Editing a nanobody against a bacterial protein

Our target is a bacterial protein annotated as a large polyvalent protein associated domain-containing protein, and this sequence may be just one domain of it: MSADGKKKYKIRHAAQQVAQRVKEDYPQVKTEIDFETIEAGEDAYVWITVDTPDLIDDVRAAACNYAGDFWEAEDIFIVPRMR

Our starting binder is this nanobody: QVQLVESGGGLVQAGGSLRLSCAASGFISSFQINYWYRQAPGKEREWVAAISSAGGLTRYADSVKGRFTISRDNAKNTVYLQMNSLKPEDTAVYYCNVDDYGSTGGDEHYWGQGTQVTVSA

The two are predicted to dock like this:
């Protein structure tokens, strides 16, 4: 596996982990991983649909913490997007 | 609405240094990422650096690692790009950008109008 392929695998895994951890904390949310609409310098979006408006800030904070762990530990830049 | 104004560009000899500033006004949430991008004539826009809202996490394009440093002063709502060891290939219009992912909905990117950096051989 090339160095680029190893990076892409790590990015996919990080995005999946962020999404999974958010769903573990908030089972009612829906997530979608997006590698297509990102801007240059971003690695992936995790789109998070929250049907309960009162929870949006809590969900956003949790998702950003999980994403920040991957940025800090592995230089993988996952961006949570709320909708 | 966020407004971004870049400053600090200019003409400099190769090997020289410049510091760019990006001053923000308007409402900015606590969940944002600040970026620097650049675009040379006839080329696609290129990402340069990113910094988290708290300022503890940074990221750089490979072409500028070790030469450029992104930083922020939250009291002034200003993001900086210190550019050292400048090369002619760094010549471009530099744009700051804010991705305010603390808001709901789609593309919440805000762009400045840019500042020209020209590096002579």
């Amino acid at each position: 596996m090339s160095a680029d392929g190893k990076k892409k695998y790590k990015i996919r895994h990080a995005a999946q982990q962020v999404a999974q951890r958010v769903k573990e904390d908030y089972p009612q949310v829906k997530t979608e991983i997006d590698f297509e609409t990102i801007e240059a310098g971003e690695d992936a979006y995790v789109w998070i649909t929250v049907d309960t408006p009162d929870l949006i800030d809590d969900v956003r904070a949790a998702a950003c913490n999980y994403a920040g762990d991957f940025w800090e530990a592995e230089d993988i830049f996952i961006v949570p997007r709320m909708r | 609405q966020v407004q971004l104004v870049e400053s600090g560009g200019g003409l400099v000899q190769a090997g020289g240094s410049l510091r760019l500033s990006c001053a923000a006004s308007g409402f900015i949430s606590s969940f944002q990422i600040n970026y620097w991008y650049r675009q040379a004539p006839g080329k696609e826009r290129e990402w340069v650096a990113a910094i988290s809202s708290a300022g503890g996490l940074t990221r750089y394009a490979d072409s500028v690692k070790g030469r450029f440093t992104i930083s922020r002063d939250n009291a002034k709502n200003t993001v900086y790009l210190q550019m050292n060891s400048l090369k002619p290939e760094d010549t471009a219009v530099y744009y700051c950008n804010v991705d305010d992912y603390g808001s709901t909905g789609g593309d919440e990117h805000y762009w400045g109008q840019g500042t020209q950096v020209t590096v002579s051989a």

We number residues sequentially along each chain, without an antibody numbering scheme. Every structure and outcome here comes from computation, and none has been measured.

Let's walk around the site. One target helix presents Arg60, Ala61 and Cys64, then Asn65, Gly68, Asp69, Trp71 and Glu72. A strand contributes Phe77, Val79, Arg81 and Met82, and loops supply the acidic Glu42, Asp43 and Asp75. Each mutant is made from the best design so far and compared with it.

We begin with F31Y/Y101D, which performs about as well as the starting design in silico. The binder's Phe31, in CDR1, rests against the target's Arg60, Ala61 and Cys64, and tyrosine keeps Arg60 and Cys64. In CDR3, Tyr101 lies on the target's Val79 and Arg81, whereas aspartate makes a salt bridge and a backbone hydrogen bond with Arg60. Gains and losses may cancel, and we keep neither edit.

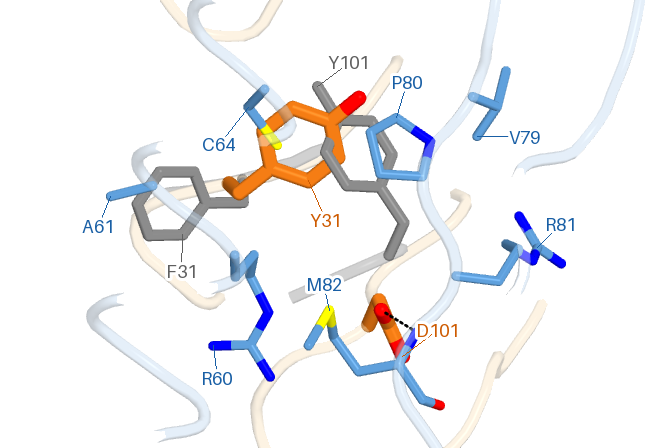
F31Y/Y101D near target Arg60, Cys64, Val79 and Arg81, with old side chains in gray, new ones in orange and target residues in blue. These views use one predicted model apiece and draw its polar contacts as dashes; the text follows the consensus of the predictions, so the two can differ.

R59Y is expected to reduce affinity. The binder's Arg59, in CDR2, sits near the target's like-charged Lys7, but forms salt bridges with Asp43 and Asp75, hydrogen-bonds to the Gly41 backbone and leans on Phe77. With tyrosine, the binder cannot be placed reliably, probably because a neutral ring cannot replace those charge pairs.

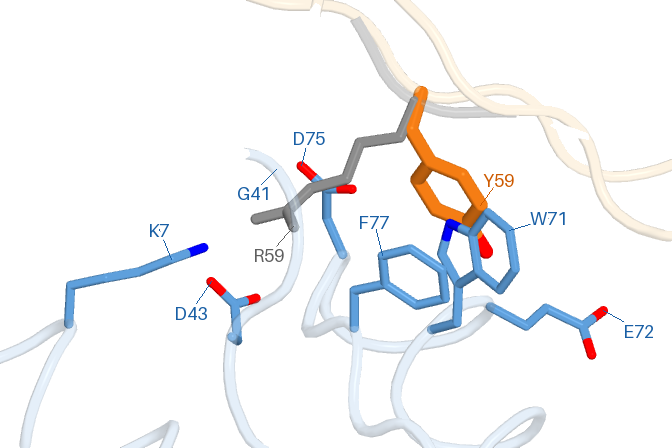
R59Y, laid onto the earlier pose, among target Gly41, Asp43, Asp75 and Phe77.

The mutant Y35S underperforms in silico. Tyr35 in CDR1 lies against the target's Glu42 and hydrogen-bonds to it. Serine also has a hydroxyl, but is presumably too short to reach, and no dependable binding pose emerges.

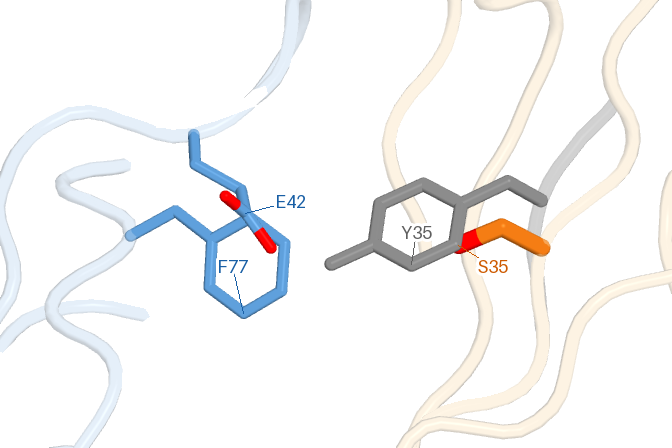
Y35S beside target Glu42 and Phe77.

With F31L, predicted affinity is essentially unchanged. Leucine still touches the target's Arg60 and Cys64 and gives up Ala61, so this patch of helix doesn't seem to need an aromatic ring. We stay with the starting design.

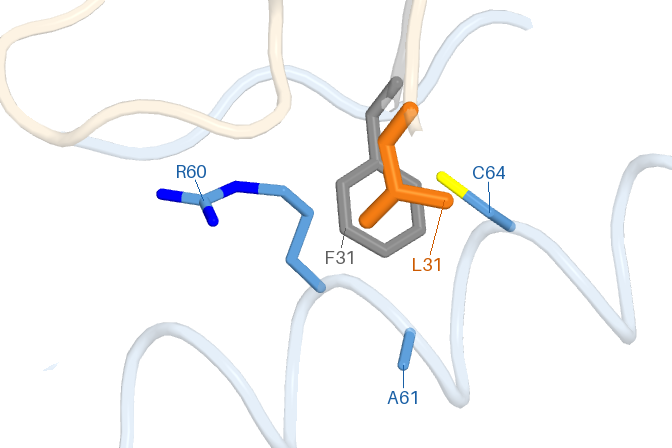
F31L against target Arg60, Ala61 and Cys64.

F31L/S103R also comes out level in silico. Ser103 in CDR3 only grazes the target's Arg60, and neither Arg103 nor Leu31 holds a lasting contact. Meanwhile the binder's Tyr101 picks up Arg60, and its Asp99 is no longer close to the target's like-charged Glu42, which may offset the lost packing. Neither edit is kept.

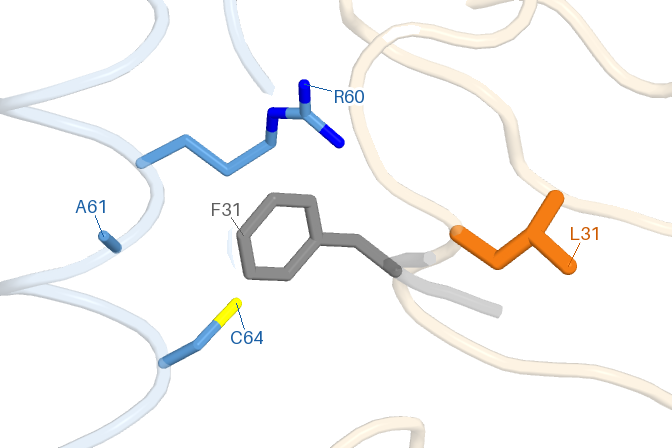
The F31L edit of this mutant, with target Arg60, Ala61 and Cys64.

T104G is expected to leave affinity about where it is. Neither threonine nor glycine at this CDR3 position engages the target steadily. The binder's Tyr101 gains contact with the target's Arg60, to no clear benefit, and the starting design stands.

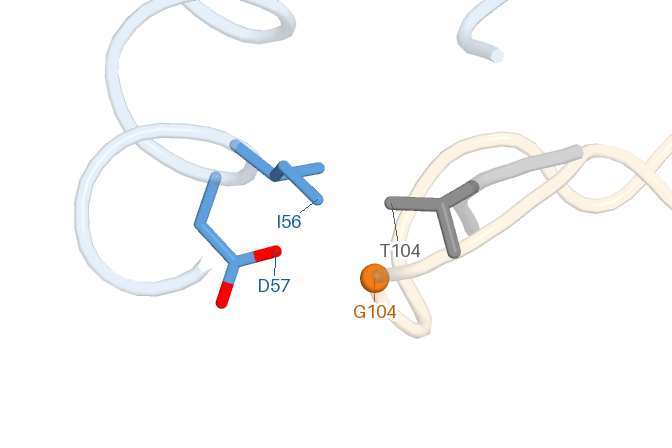
T104G near target Ile56 and Asp57, with the old binder laid onto the new pose.

S103P outperforms the starting design in silico. Serine just brushes the target's Arg60 and proline has no steady partner, so we look elsewhere. The binder's Ser29 and the backbone of Phe31 now hydrogen-bond to Arg60, and its Ala50 meets the target's Phe77. In exchange, Phe31 stops packing against Arg60, and Tyr101 leaves the target's Val79. Proline restricts the backbone and may favor a CDR3 shape that seats the binder better. We carry S103P forward.

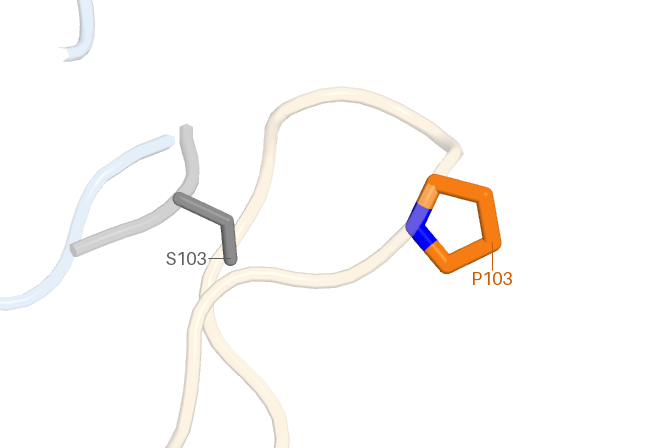
S103P, with the old binder laid onto the new pose and no target residue near enough to draw.

D107E underperforms this new best design in silico. Here Asp107 in CDR3 forms a salt bridge with the target's Arg60, lies against Arg60 and Arg81, and hydrogen-bonds to Arg81 and the Met82 backbone. Glutamate holds none of this, and the CDR1 hydrogen bonds to Arg60 disappear too. The charge is the same, so the extra methylene is the likely problem.

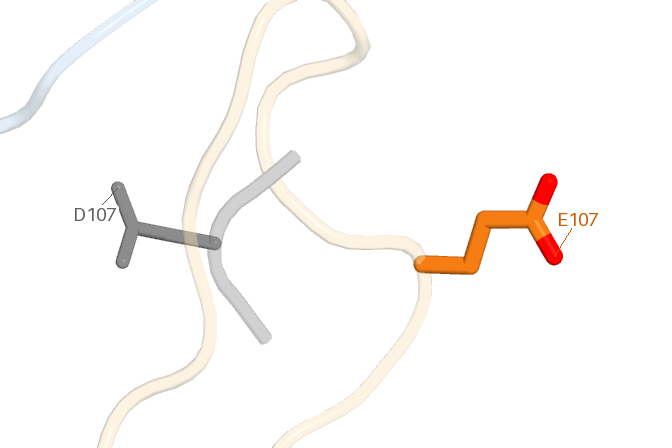
D107E, with the old binder laid onto the new pose and no target residue within drawing range.

G55R is expected to enhance affinity. Gly55 in CDR2 has no stable contact, but arginine reaches the target helix, lies along Gly68 and Asp69, and forms salt bridges with Asp69 and Glu72. It also hydrogen-bonds to Asn65 and to the backbone of Asn65 and Gly68, while the binder's His109 gains a hydrogen bond to the target's Arg81. A long, positive side chain appears well matched to this acidic stretch, and G55R joins S103P.

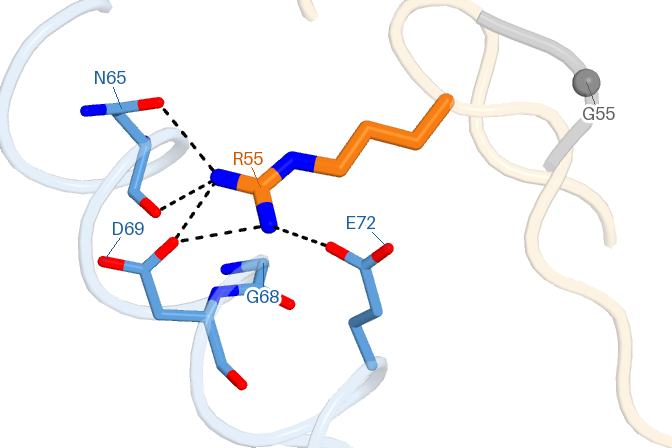
G55R with target Asn65, Gly68, Asp69 and Glu72, the old binder laid onto the new pose.

In silico, F31N/T104G outperforms the best design so far. Phe31 touches the target's Ala61 and Cys64; asparagine keeps Cys64 and makes a backbone hydrogen bond to Arg60. Binder position 104 has no steady contact before or after. T104G alone made little difference earlier, which points toward Asn31, but that was without Pro103 next door, so we can't assign the credit. Both edits go forward.

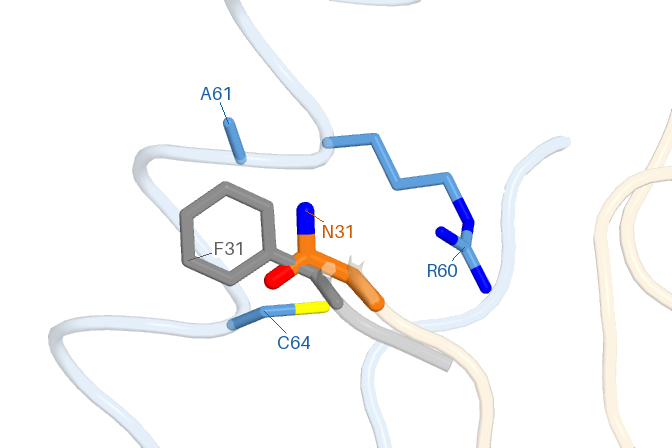
F31N beside target Arg60, Ala61 and Cys64.

D107E, tried on this updated design, is expected to reduce affinity. Aspartate engages the target's Arg60, Arg81 and Met82, while glutamate merely rests on Arg81, without the salt bridge or hydrogen bonds. Seeing this in two backgrounds suggests that the spot needs aspartate's shorter reach.

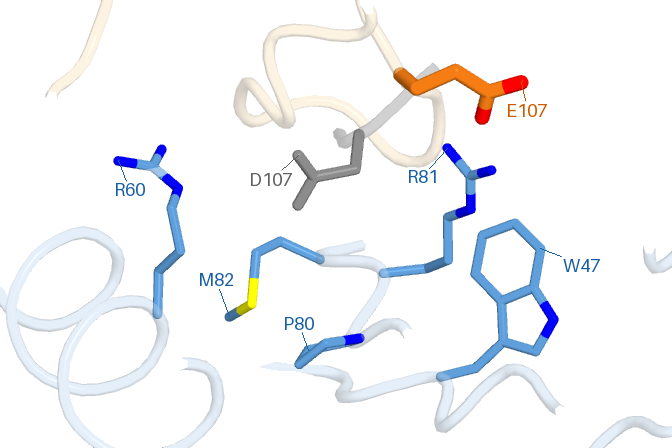
D107E among the target's Trp47, Arg60, Arg81 and Met82.

S52I underperforms by a wide margin in silico. Ser52 in CDR2 sits against the target's Trp71, and isoleucine touches both Trp71 and Phe77. But the binder's Asn31, Ile33 and Arg55 lose their packing with the target's Cys64, Val79 and Asp69, respectively. The branched side chain may be wedging the surfaces apart.

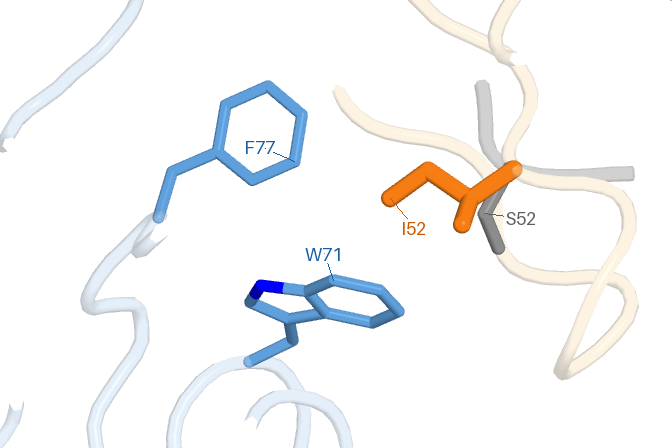
S52I next to target Trp71 and Phe77.

N31W/Y35V is expected to reduce affinity sharply. Before the edits, Asn31 contacts the target's Arg60 and Cys64, and Tyr35 hydrogen-bonds to Glu42 and lies against Glu42 and Phe77. Afterward there is no trustworthy pose. Losing the tyrosine could be enough, given Y35S, though the bulky tryptophan may contribute.

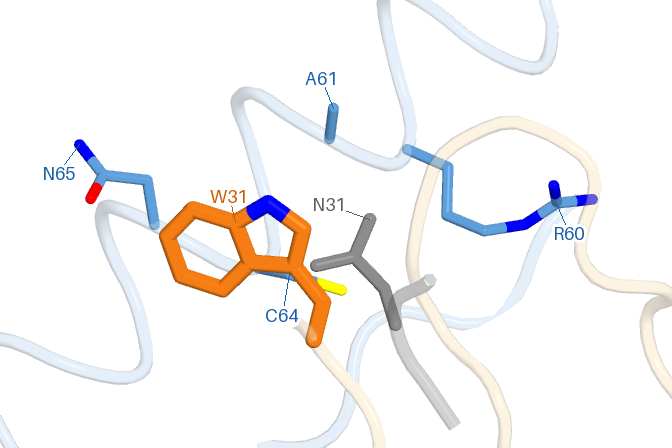
N31W with target Arg60, Ala61, Cys64 and Asn65.

The single edit N31Y underperforms in silico. Tyrosine covers the target's Arg60, Ala61 and Cys64, but the backbone hydrogen bond to Arg60 is lost, as is the bond from the binder's Ser29. Tyr101 in CDR3 also comes off the target's Ile56. In this background, a small residue seems to permit hydrogen bonds worth more than a ring's packing.

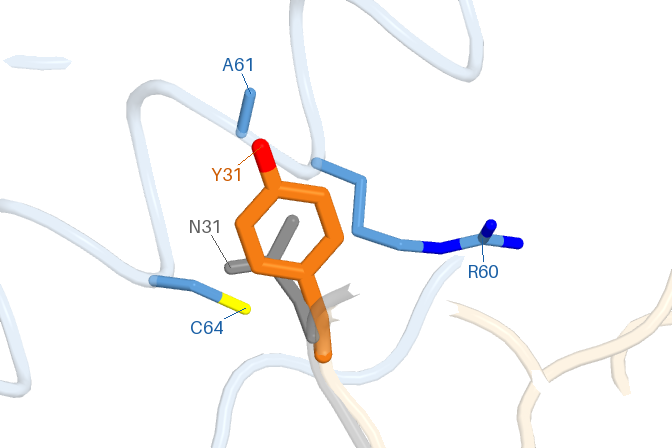
N31Y against target Arg60, Ala61 and Cys64.

S52N is expected to lower affinity. Asparagine touches the target's Trp71 as serine does, but the binder's Asn31 loses its hydrogen bond to the target's Arg60, and Ile33 loses Val79. A polar and a nonpolar replacement both disturb other contacts, which suggests that size is what matters here.

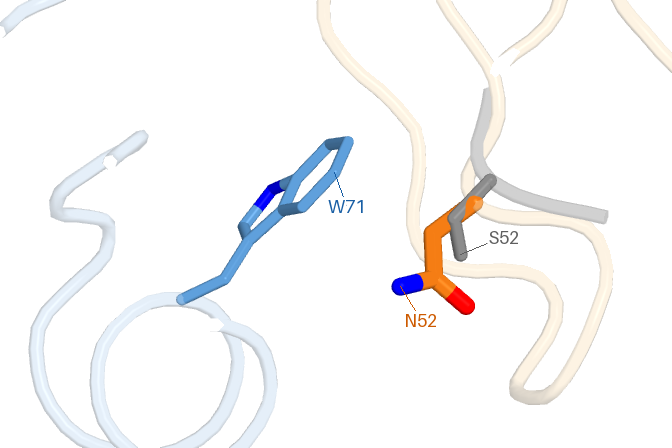
S52N beside target Trp71.

In silico, I51H underperforms badly. Isoleucine and histidine alike only skim the target's Trp71, so direct contacts don't explain it. The binder's Ser29 and Asn31 lose their hydrogen bonds to the target's Arg60, and Asn31 leaves Cys64. This isoleucine usually faces into a nanobody's fold, so histidine may distort the support for CDR2.

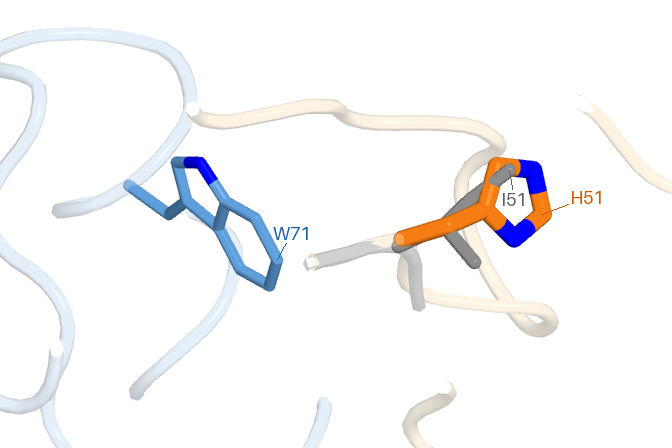
I51H near target Trp71.

A large drop in affinity is expected from R59F. Arg59 pairs with the target's Asp43 and Asp75, hydrogen-bonds to the backbone of Gly41 and Asp75, and touches Phe77. Phenylalanine offers neither charge nor side-chain hydrogen bonds and, like tyrosine, leaves the pose uncertain. Packing alone apparently can't satisfy this acidic pocket.

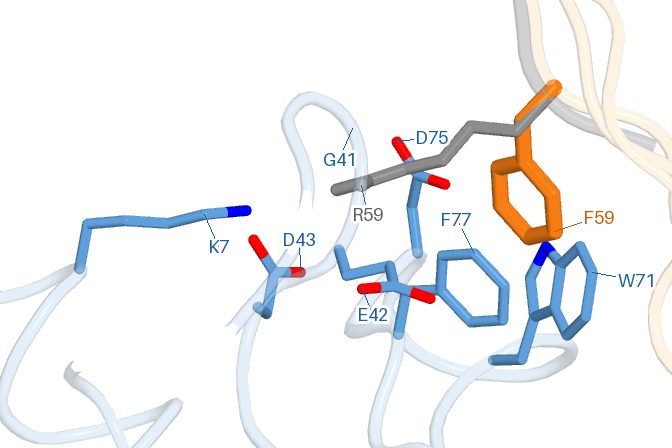
R59F, laid onto the earlier pose, among target Gly41, Asp43, Asp75 and Phe77.

D99L outperforms the best design so far in silico. Asp99 in CDR3 has a salt bridge with the target's Arg81, and leucine packs against that arginine instead. The binder's Tyr101 gains contact with the target's Asp57, while Asp107 loses its backbone hydrogen bond to Arg81. Why would giving up a salt bridge help? Burying a charge is costly, and Asp99 sat near the target's Glu42 in the starting design, so a nonpolar residue may suit these surroundings better. We keep D99L.

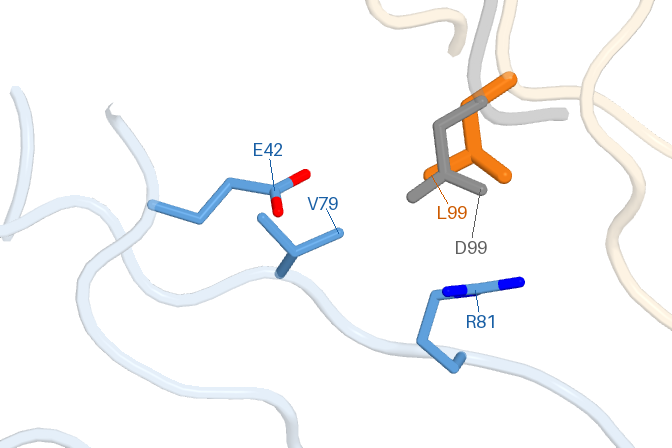
D99L with target Glu42, Val79 and Arg81.

T58I/G105S is expected to reduce affinity substantially. Binder position 58 hardly meets the target's Trp71 either way, and position 105 trades glancing contact with Ile56 and Met82 for glancing contact with Arg60. Other contacts shift: the binder's Arg59, Tyr101 and Gly102 pick up the target's Trp71, Cys64 and Arg60, respectively, while Asn31 loses Arg60 and Cys64, and Ile33 loses Val79. The binder may be settling differently at CDR1's expense, but we can't tell which edit is responsible, and neither is kept.

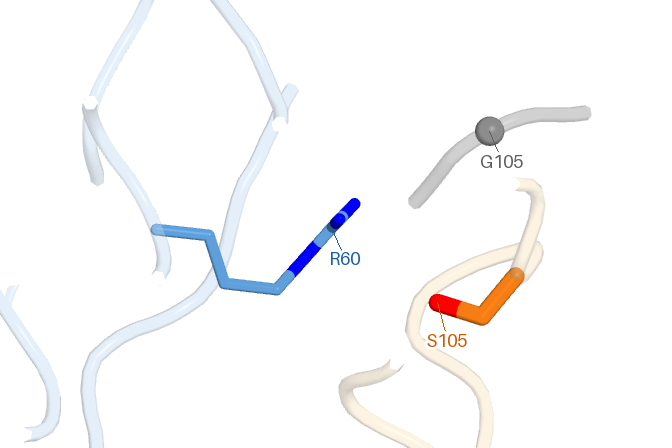
G105S near target Arg60, with the old binder laid onto the new pose.

The best design overall carries F31N/G55R/D99L/S103P/T104G. It far outperforms the start in silico, and its interface is predicted with confidence. Here is its sequence: QVQLVESGGGLVQAGGSLRLSCAASGFISSNQINYWYRQAPGKEREWVAAISSARGLTRYADSVKGRFTISRDNAKNTVYLQMNSLKPEDTAVYYCNVLDYGPGGGDEHYWGQGTQVTVSA

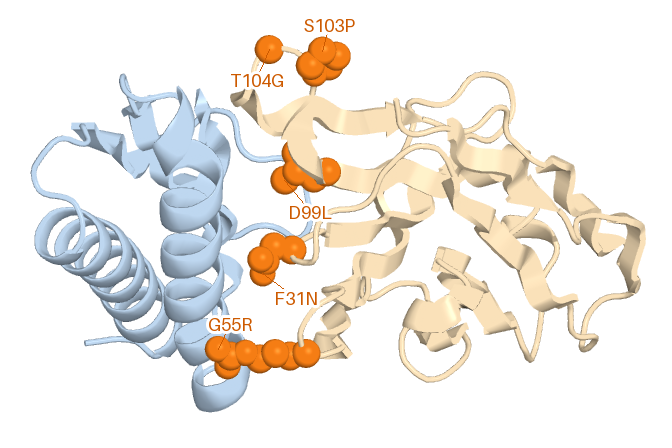
The final complex, with the target in pale blue, the binder in pale orange and side chains that differ from the start as orange spheres.

So what does this target want? The predictions favor arginines facing its acidic patches: binder Arg59 for target Asp43 and Asp75, and binder Arg55 for target Asp69 and Glu72. They favor tyrosine at binder position 35, reaching Glu42 and Phe77, and a short acid at 107, fitted to Arg60 and the Met82 backbone. The target's Arg60 also pairs with the binder's Asp100, while Ile33, Trp47, Ala50, Leu57 and Tyr101 of the binder supply packing, though none of these was edited alone.

Around that core, the predictions favor leucine at 99 against the target's Arg81, proline at 103, a small serine at 52 against Trp71 and, in the later designs, asparagine over tyrosine at 31. They argue against aromatic rings at 59, shrinking Tyr35, lengthening Asp107, enlarging Ser52, putting histidine at 51 and combining T58I with G105S. Above all, they discourage adding local packing at the cost of the hydrogen bonds and salt bridges around the target's Arg60 and its acidic loops.